Q: What is the target?

A: It is the YcgL domain-containing protein P873_08430 from Xanthomonadales, or possibly one domain of it.

Q: Here is the target sequence: MQAFVYKSLRRQGSYLYLARRDDFSTVPEPVLAPLGRLEFVLEFALTADRRLAQADPAVVRRNLTDRGFHLQVPPTMPDPMVDG

And here is the starting binder, a nanobody: QVQLVESGGGLVQPGGSLRLSCAASGSNISILKAGWYRQAPGEQRESVASMEYDILADYADSVKGRFTISRDNAKNTVALQMNSLKPEDTAVYYCHATVLYLSRPGEYWGQGTQVTVSS

Predicted complex (target, then binder):
Amino acid sequence: MQAFVYKSLRRQGSYLYLARRDDFSTVPEPVLAPLGRLEFVLEFALTADRRLAQADPAVVRRNLTDRGFHLQVPPTMPDPMVDG
Amino acid sequence: QVQLVESGGGLVQPGGSLRLSCAASGSNISILKAGWYRQAPGEQRESVASMEYDILADYADSVKGRFTISRDNAKNTVALQMNSLKPEDTAVYYCHATVLYLSRPGEYWGQGTQVTVSS
Repeated sequence: MQAFVYKSLRRQGSYLYLARRDDFSTVPEPVLAPLGRLEFVLEFALTADRRLAQADPAVVRRNLTDRGFHLQVPPTMPDPMVDG
Repeated sequence: QVQLVESGGGLVQPGGSLRLSCAASGSNISILKAGWYRQAPGEQRESVASMEYDILADYADSVKGRFTISRDNAKNTVALQMNSLKPEDTAVYYCHATVLYLSRPGEYWGQGTQVTVSS
């Protein structure tokens, strides 16, 4: 499957992966709004062999398949995670 | 004025580890793509590891599983963690990066740092 990656200009180190280029319709506003302006940076084939620098490829593939997007944040996430 | 400065090279025994660091100096810069290359005497310079943004990481087959590339965007640094070093890894290691400076991309090379793996 193909992945289309966008860089957040507001949140440096944050990236949004989409399953379809420029299709932000599947991204909830609470995810999309904090990212501010997004800039397309690359497209790649997410094959079984594809290594990623930070994300787990299996997680990315599942999220793109199930939701149409994957949010990658910097590794220094705050301790409190809101799990609803 | 962008400059890349490598550090962390040295002499190490086979099986040892080294961590190379590459710092990009300059105001208002962004590293777009970065990587490490190496050159042994009498050989061509070869790619060792590269990163594109914080997204893709690629490695030469000869170093997979032993070397790890990483980056720290807040410090504008790129690192290469080298484990299980072999005599064949002996070379001058160069940092290479595509850096956005004043909204213009440019390619830069460091001066190189020597890595020697020997008993």

Where is the site?

A: It spans target strand residues, including Val5, Tyr15, Tyr17, Val41, Leu42, Phe44 and Gln72, and the loop from Arg50 to Gln54. The nanobody meets it with CDR2. Numbering runs sequentially along each chain, without an antibody scheme. All structures and binding effects here are model predictions, not experimental findings.

Q: The first variant is E52V+I55E. Binder Glu52 rests on target Leu42. Binder Ile55 packs against target Val5, Tyr15, Tyr17, Leu42 and Phe44, and shares a backbone hydrogen bond with Ala53. Would binding be better or worse?

A: Far worse, by prediction, with no reliable pose. Burying a carboxylate among those hydrophobic residues is probably costly, though E52V may contribute. The starting design remains the running best.

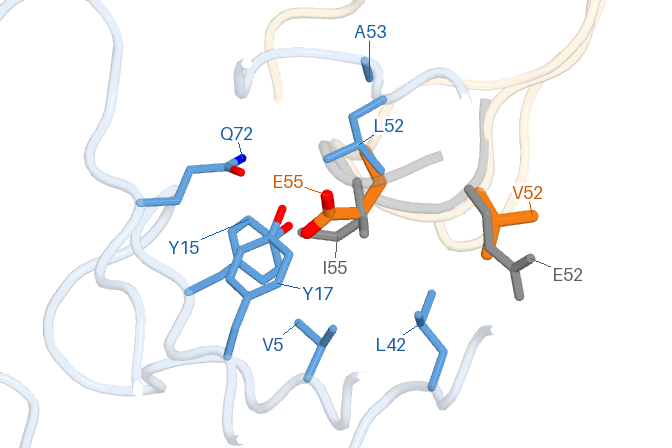
E52V+I55E laid onto the earlier pose near target Tyr15, Tyr17 and Leu42, with old side chains gray, new ones orange and target residues blue. Each close-up shows one of several predicted models, with close polar atoms joined by dashes; a bond that most other predictions lack is treated as absent in the text.

Q: In Y53V+A57S, binder Tyr53 lies against target Tyr15, Val41 and Leu42, while binder Ala57 touches target Ala53 and hydrogen-bonds through its backbone to Arg50. Does this variant hold on more tightly?

A: Seemingly not; its predicted grip loosens greatly, and its placement is uncertain. Valine may be too short to replace the ring, and serine adds polarity at a nonpolar contact. Either could be responsible.

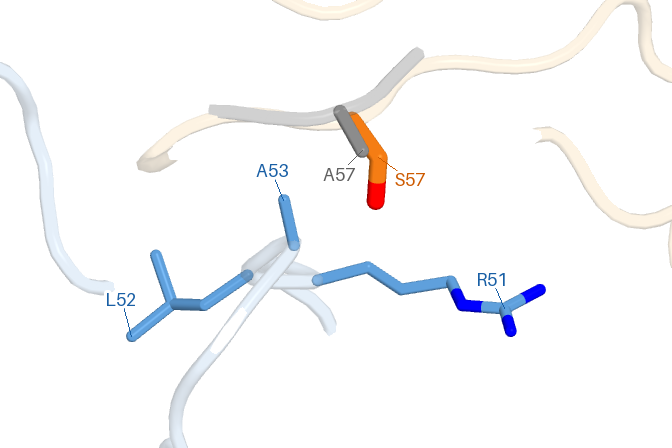
A57S beside target Arg51, Leu52 and Ala53.

Q: Binder Met51 touches target Ala53, and binder Leu56 sits against target Leu42, Phe44 and Arg50. With M51I+L56Q, would the complex be more or less stable?

A: Much less stable in the model, which finds no convincing pose. Glutamine's amide likely suits that greasy surface poorly, although its effect cannot be separated from the branching added at 51.

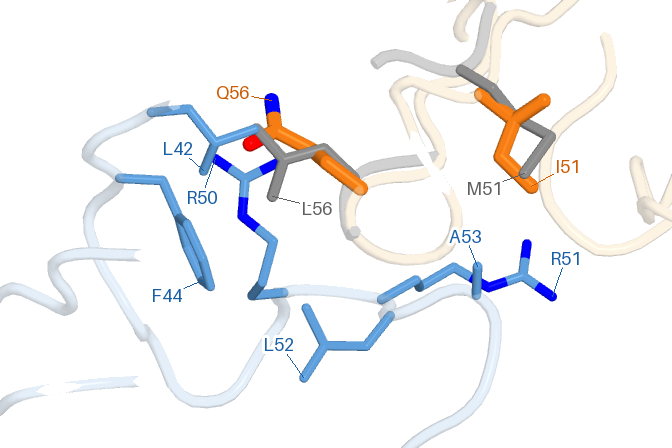
M51I+L56Q near target Leu42, Phe44, Arg50 and Ala53.

Q: Y53F+I55F changes the two binder residues that pack on both Tyr15 and Leu42 of the target. Better or worse?

A: Far worse, the prediction says, again without a dependable pose. Position 53 loses only a hydroxyl, so crowding by a rigid ring at 55 seems the likelier cause, but neither mutation is isolated.

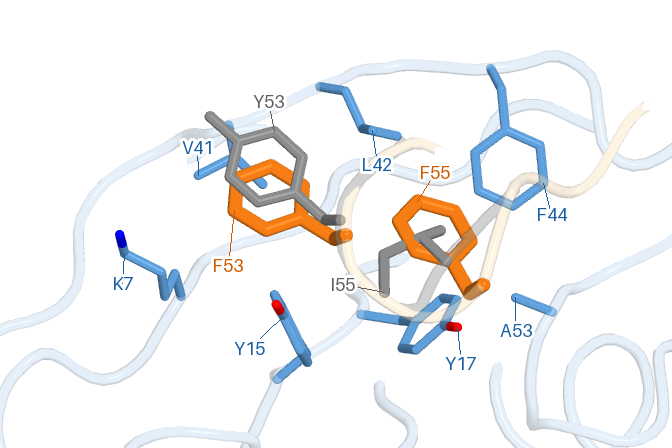
Y53F+I55F laid onto the earlier pose near target Tyr15, Tyr17, Val41 and Leu42.

Q: What about I55V alone, where the binder's isoleucine sits in the target's hydrophobic cluster? Is the hold tighter?

A: Yes, it is predicted to be. Val55 keeps the same packing partners and the backbone bond to target Ala53. The contacts do not explain the gain; perhaps one carbon fewer fits more comfortably. This becomes the running best.

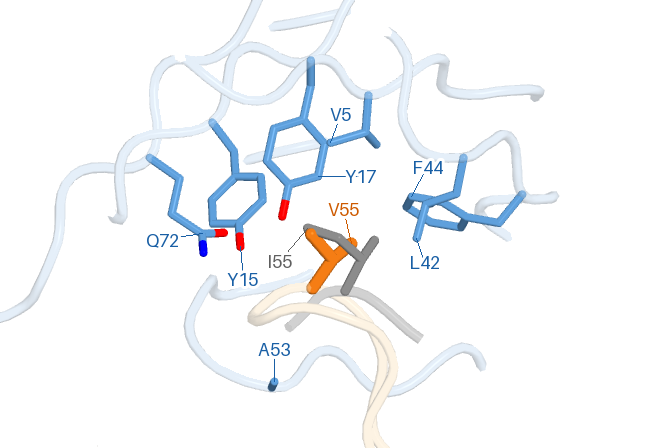
I55V among target Val5, Tyr15, Tyr17, Leu42 and Phe44.

Q: Next is D54L+A57V. Binder Asp54 packs on and hydrogen-bonds to target Tyr15, and its backbone bonds to Tyr15 and Gln72. Binder Ala57 contacts target Arg50 and Ala53. Is the complex more or less stable?

A: More stable, as computed. Leu54 gives up the side-chain hydrogen bond, keeps the backbone ones and packs on target Tyr15 and Gln54. Val57 keeps the bond to Arg50, gains a backbone-to-backbone bond with Arg51 and packs along target residues 51 to 53. Broader nonpolar contact plausibly helps, though the credit cannot be divided. Both mutations join the running best.

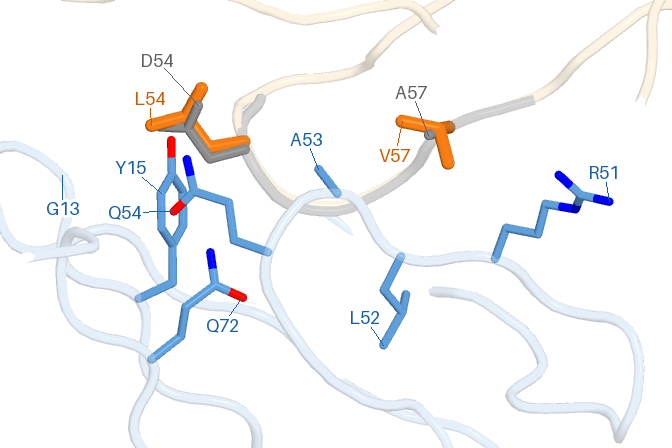
D54L+A57V against target Tyr15, Gln72 and the loop from Arg51 to Gln54.

Q: Binder Asp58 forms a salt bridge with target Arg50. Would binding be better or worse after D58E?

A: Worse, according to the model. The bridge survives, but binder Val57 loses its backbone bonds to target Arg50 and Arg51. The longer acid may hold the bridge only by displacing the neighbouring backbone.

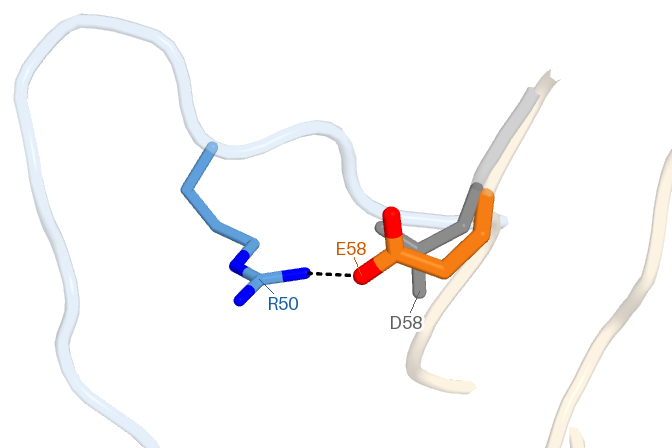
D58E beside target Arg50.

Q: T98R+V99I alters the binder's CDR3, where neither Thr98 nor Val99 touches the target consistently. Does it grip more tightly?

A: Seemingly yes, in the prediction. The new residues make no lasting contact either, but the pose shifts. The effect may be indirect, through the nanobody's own shape, and the contacts leave it unexplained. The running best takes on both mutations.

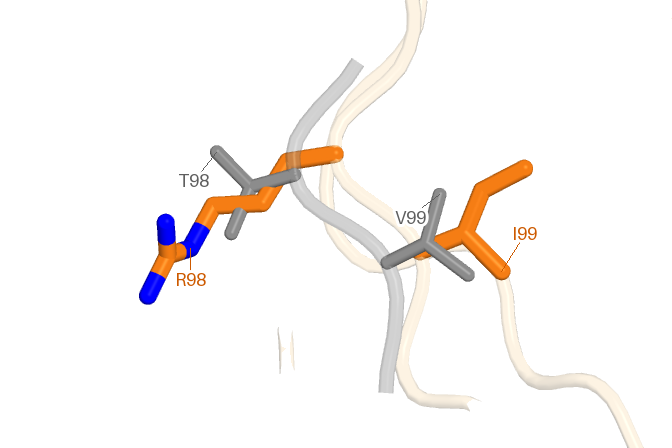
T98R+V99I, with no target residue close enough to draw.

Q: Binder Glu52 still rests on target Leu42, and binder Val55 on target Val5, Tyr15, Tyr17 and Leu42. How stable would the complex be with E52D+V55R?

A: Far less stable by prediction, with no trustworthy pose. A long, charged arginine probably cannot occupy a spot that suits valine, and shortening residue 52 may add to the loss.

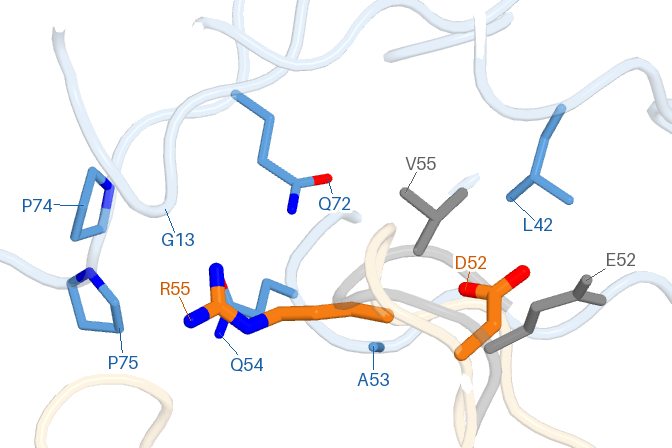
E52D+V55R laid onto the earlier pose near target Leu42, Ala53, Gln54 and Gln72.

Q: Binder Ser30, in CDR1, just grazes target Lys7. Better or worse after S30D?

A: Neither; predicted binding is similar. Asp30 forms a salt bridge with Lys7, but at the interface's edge this may only repay the cost of shedding water. The running best keeps serine.

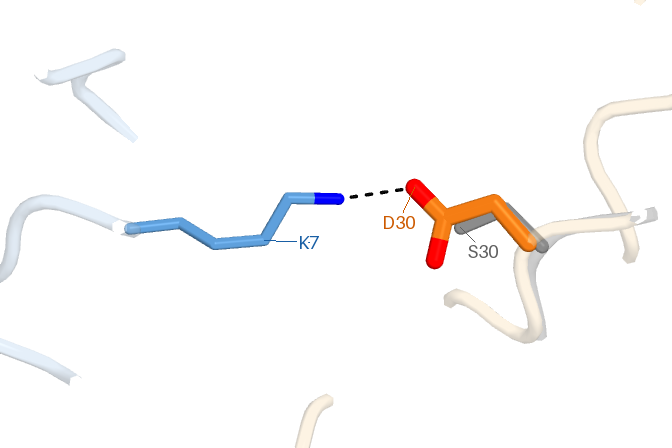
S30D beside target Lys7.

Q: N28S+S30D pairs that mutation near target Lys7 with one at binder Asn28, which has no regular target contact. Is the hold tighter?

A: Seemingly not; the modelled grip stays similar. The salt bridge reappears and Ser28 stays off the target, which probably explains why it adds nothing. Neither is kept.

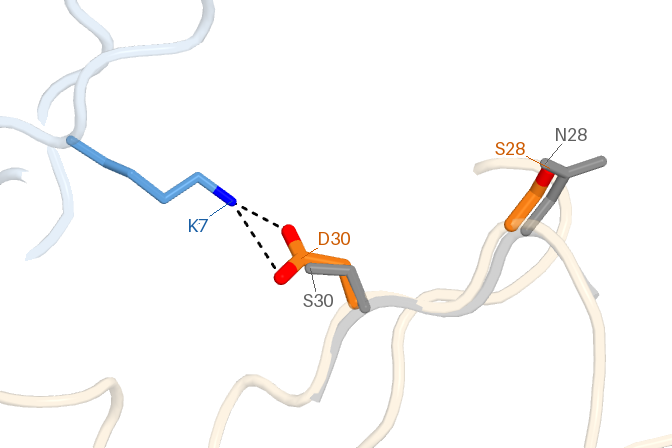
N28S+S30D, with target Lys7 nearby.

Q: Y53L replaces the binder ring lying on target Tyr15, Val41 and Leu42. More or less stable?

A: Less stable, the model suggests. Leucine reaches the same residues, but binder Glu52 loses its contact with target Leu42. A broad, flat ring may cover this surface better and support its neighbour.

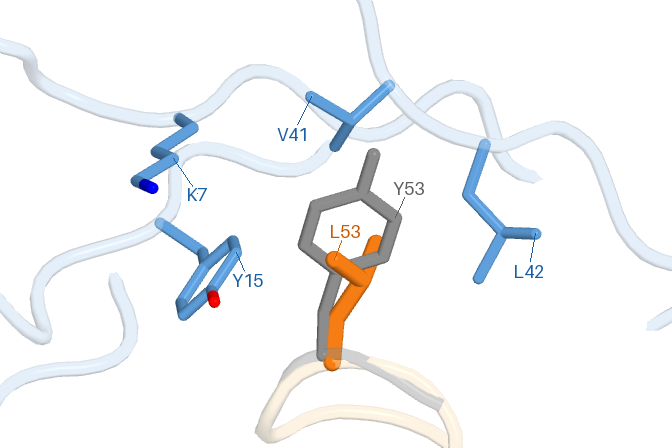
Y53L against target Tyr15, Val41 and Leu42.

Q: E52G+L54D removes the binder side chain on target Leu42 and returns aspartate to where binder Leu54 packs on target Tyr15. Better or worse?

A: Predicted binding is far worse. Asp54 regains its hydrogen bond to Tyr15, but Gly52 hardly reaches Leu42 and the pose shifts. Binder Met51 leaves target Ala53, and binder Val57 loses its backbone bond with Arg51. Glycine may loosen CDR2, while losing leucine may undo some of the earlier gain.

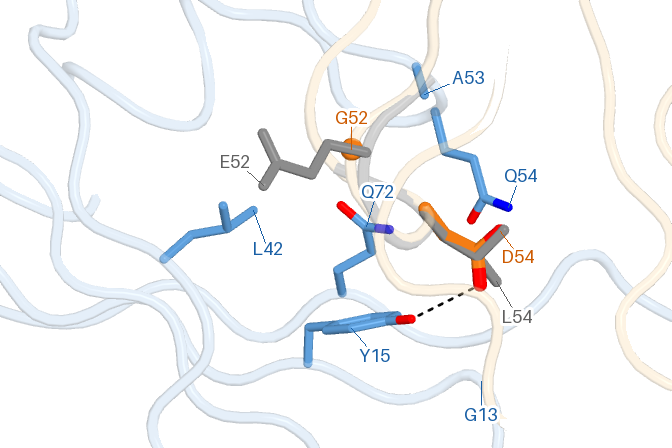
E52G+L54D near target Tyr15, Leu42, Gln54 and Gln72.

Q: S30D+Y101R changes the binder serine beside target Lys7 and a CDR3 tyrosine with no persistent target contact. Does it hold more tightly?

A: Apparently not; the computed grip is about the same. Asp30 bridges to Lys7 again, and Arg101 finds no steady partner, so it likely has little to contribute. The running best is unchanged.

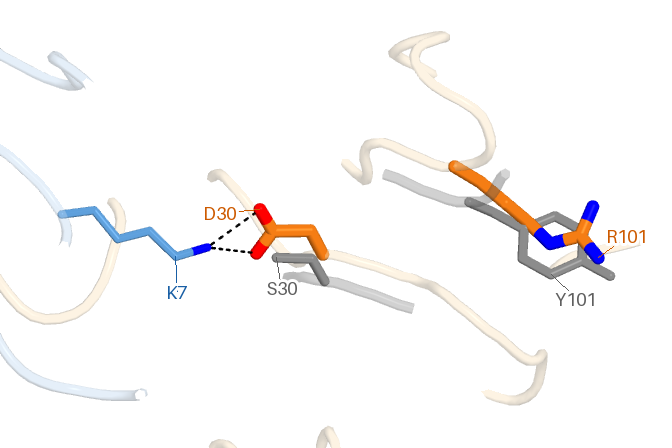
S30D+Y101R, with target Lys7 nearby.

Q: Binder Leu54 sits on target Tyr15, and binder Tyr59 now packs on target Arg51. Would L54I+Y59I make the complex more or less stable?

A: Less stable, as modelled. Both isoleucines keep the old contacts, and Ile54 also touches target Gln54, so the contacts give no clear reason. Perhaps a flat ring lies against arginine better, or branching near the backbone fits 54 less well.

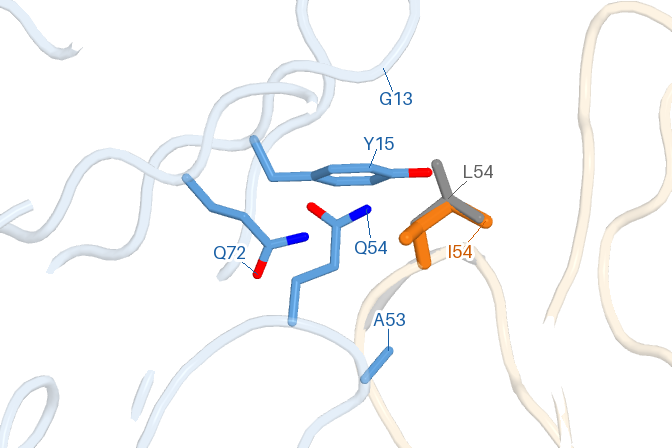
L54I near target Tyr15, Gln54 and Gln72.

Q: In V57Q+Y59W, binder Val57 runs along target Arg50 to Ala53, and binder Tyr59 leans on Arg51. Better or worse?

A: Far worse, by prediction. Trp59 still meets Arg51, and binder Leu54 picks up target Gln54. Gln57 keeps its backbone bond with Arg51 but loses its packing there and the bond to Arg50. Binder Lys64 also comes close to Arg51. Poorer fit and repulsion between those positive charges may both matter.

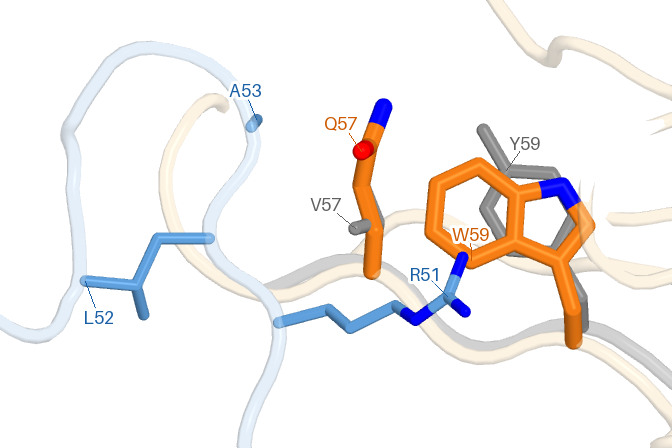
V57Q+Y59W beside target Arg51, Leu52 and Ala53.

Q: Binder Leu32, in CDR1, makes no sustained contact with the target. Does L32Q tighten the hold?

A: Seemingly not; the predicted grip stays similar. The pose shifts, but Gln32 also stays off the target, which may be why it is tolerated. It is not carried forward.

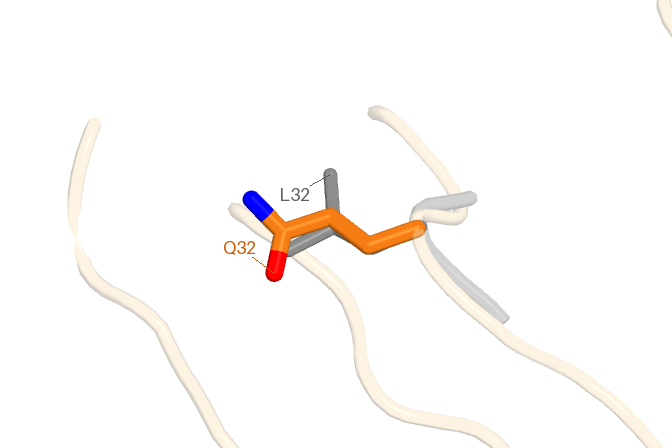
L32Q, with no target residue near enough to draw.

Q: Binder Leu56 packs on target Leu42, Phe44 and Arg50, and binder Asp58 pairs with that arginine. With L56F+D58Y, is the complex more or less stable?

A: Much less stable in the prediction, with no settled pose. Tyrosine cannot form the salt bridge, and phenylalanine may crowd the patch; either could account for it.

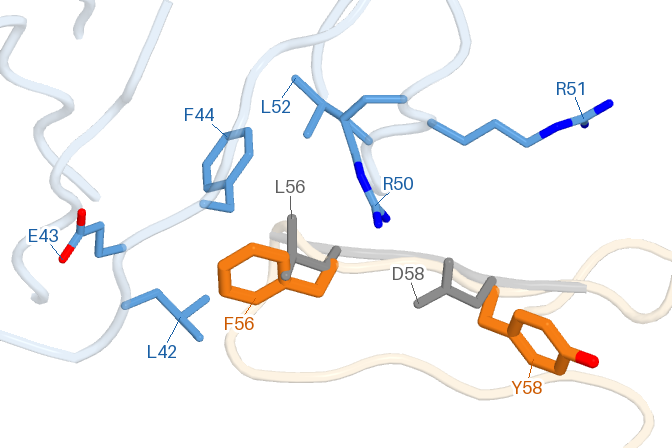
L56F+D58Y laid onto the earlier pose near target Leu42, Phe44 and Arg50.

Q: Which design is best overall?

A: The one carrying D54L+I55V+A57V+T98R+V99I. It is predicted to bind far better than the start, with moderate confidence in the interface.

Its sequence is: QVQLVESGGGLVQPGGSLRLSCAASGSNISILKAGWYRQAPGEQRESVASMEYLVLVDYADSVKGRFTISRDNAKNTVALQMNSLKPEDTAVYYCHARILYLSRPGEYWGQGTQVTVSS

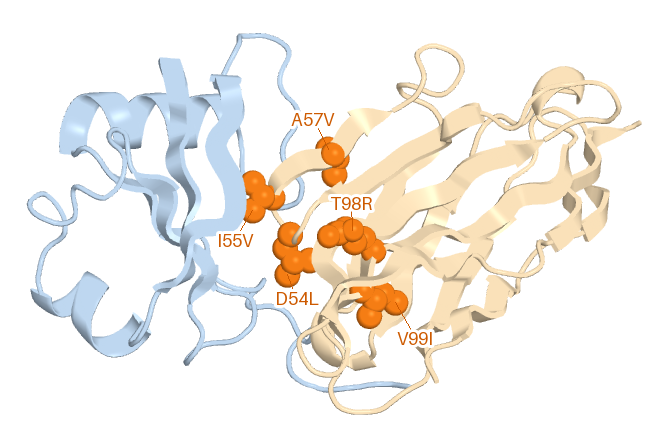
The final complex, with the target pale blue, the binder pale orange and side chains that differ from the start as orange spheres.

Q: What does this target want from a binder?

A: The predictions favor an interface carried by CDR2 residues 51 to 59. They prefer a compact valine at 55 in the cluster around target Tyr15, Tyr17 and Leu42, tyrosine over leucine at 53, and the short aspartate at 58 facing target Arg50. The best design also has nonpolar Leu54, Leu56 and Val57, with Met51, Glu52 and Tyr59 alongside, though these are only tested in pairs. Backbone hydrogen bonds to target Tyr15, Gln72, Arg50, Arg51 and Ala53 appear worth preserving.

Paired mutations argue against charge or bulk at 55, polar residues at 56 or 57, rings at 56 or 58, and glycine at 52. A salt bridge to target Lys7 brings no predicted gain, while CDR3 may help without touching the target.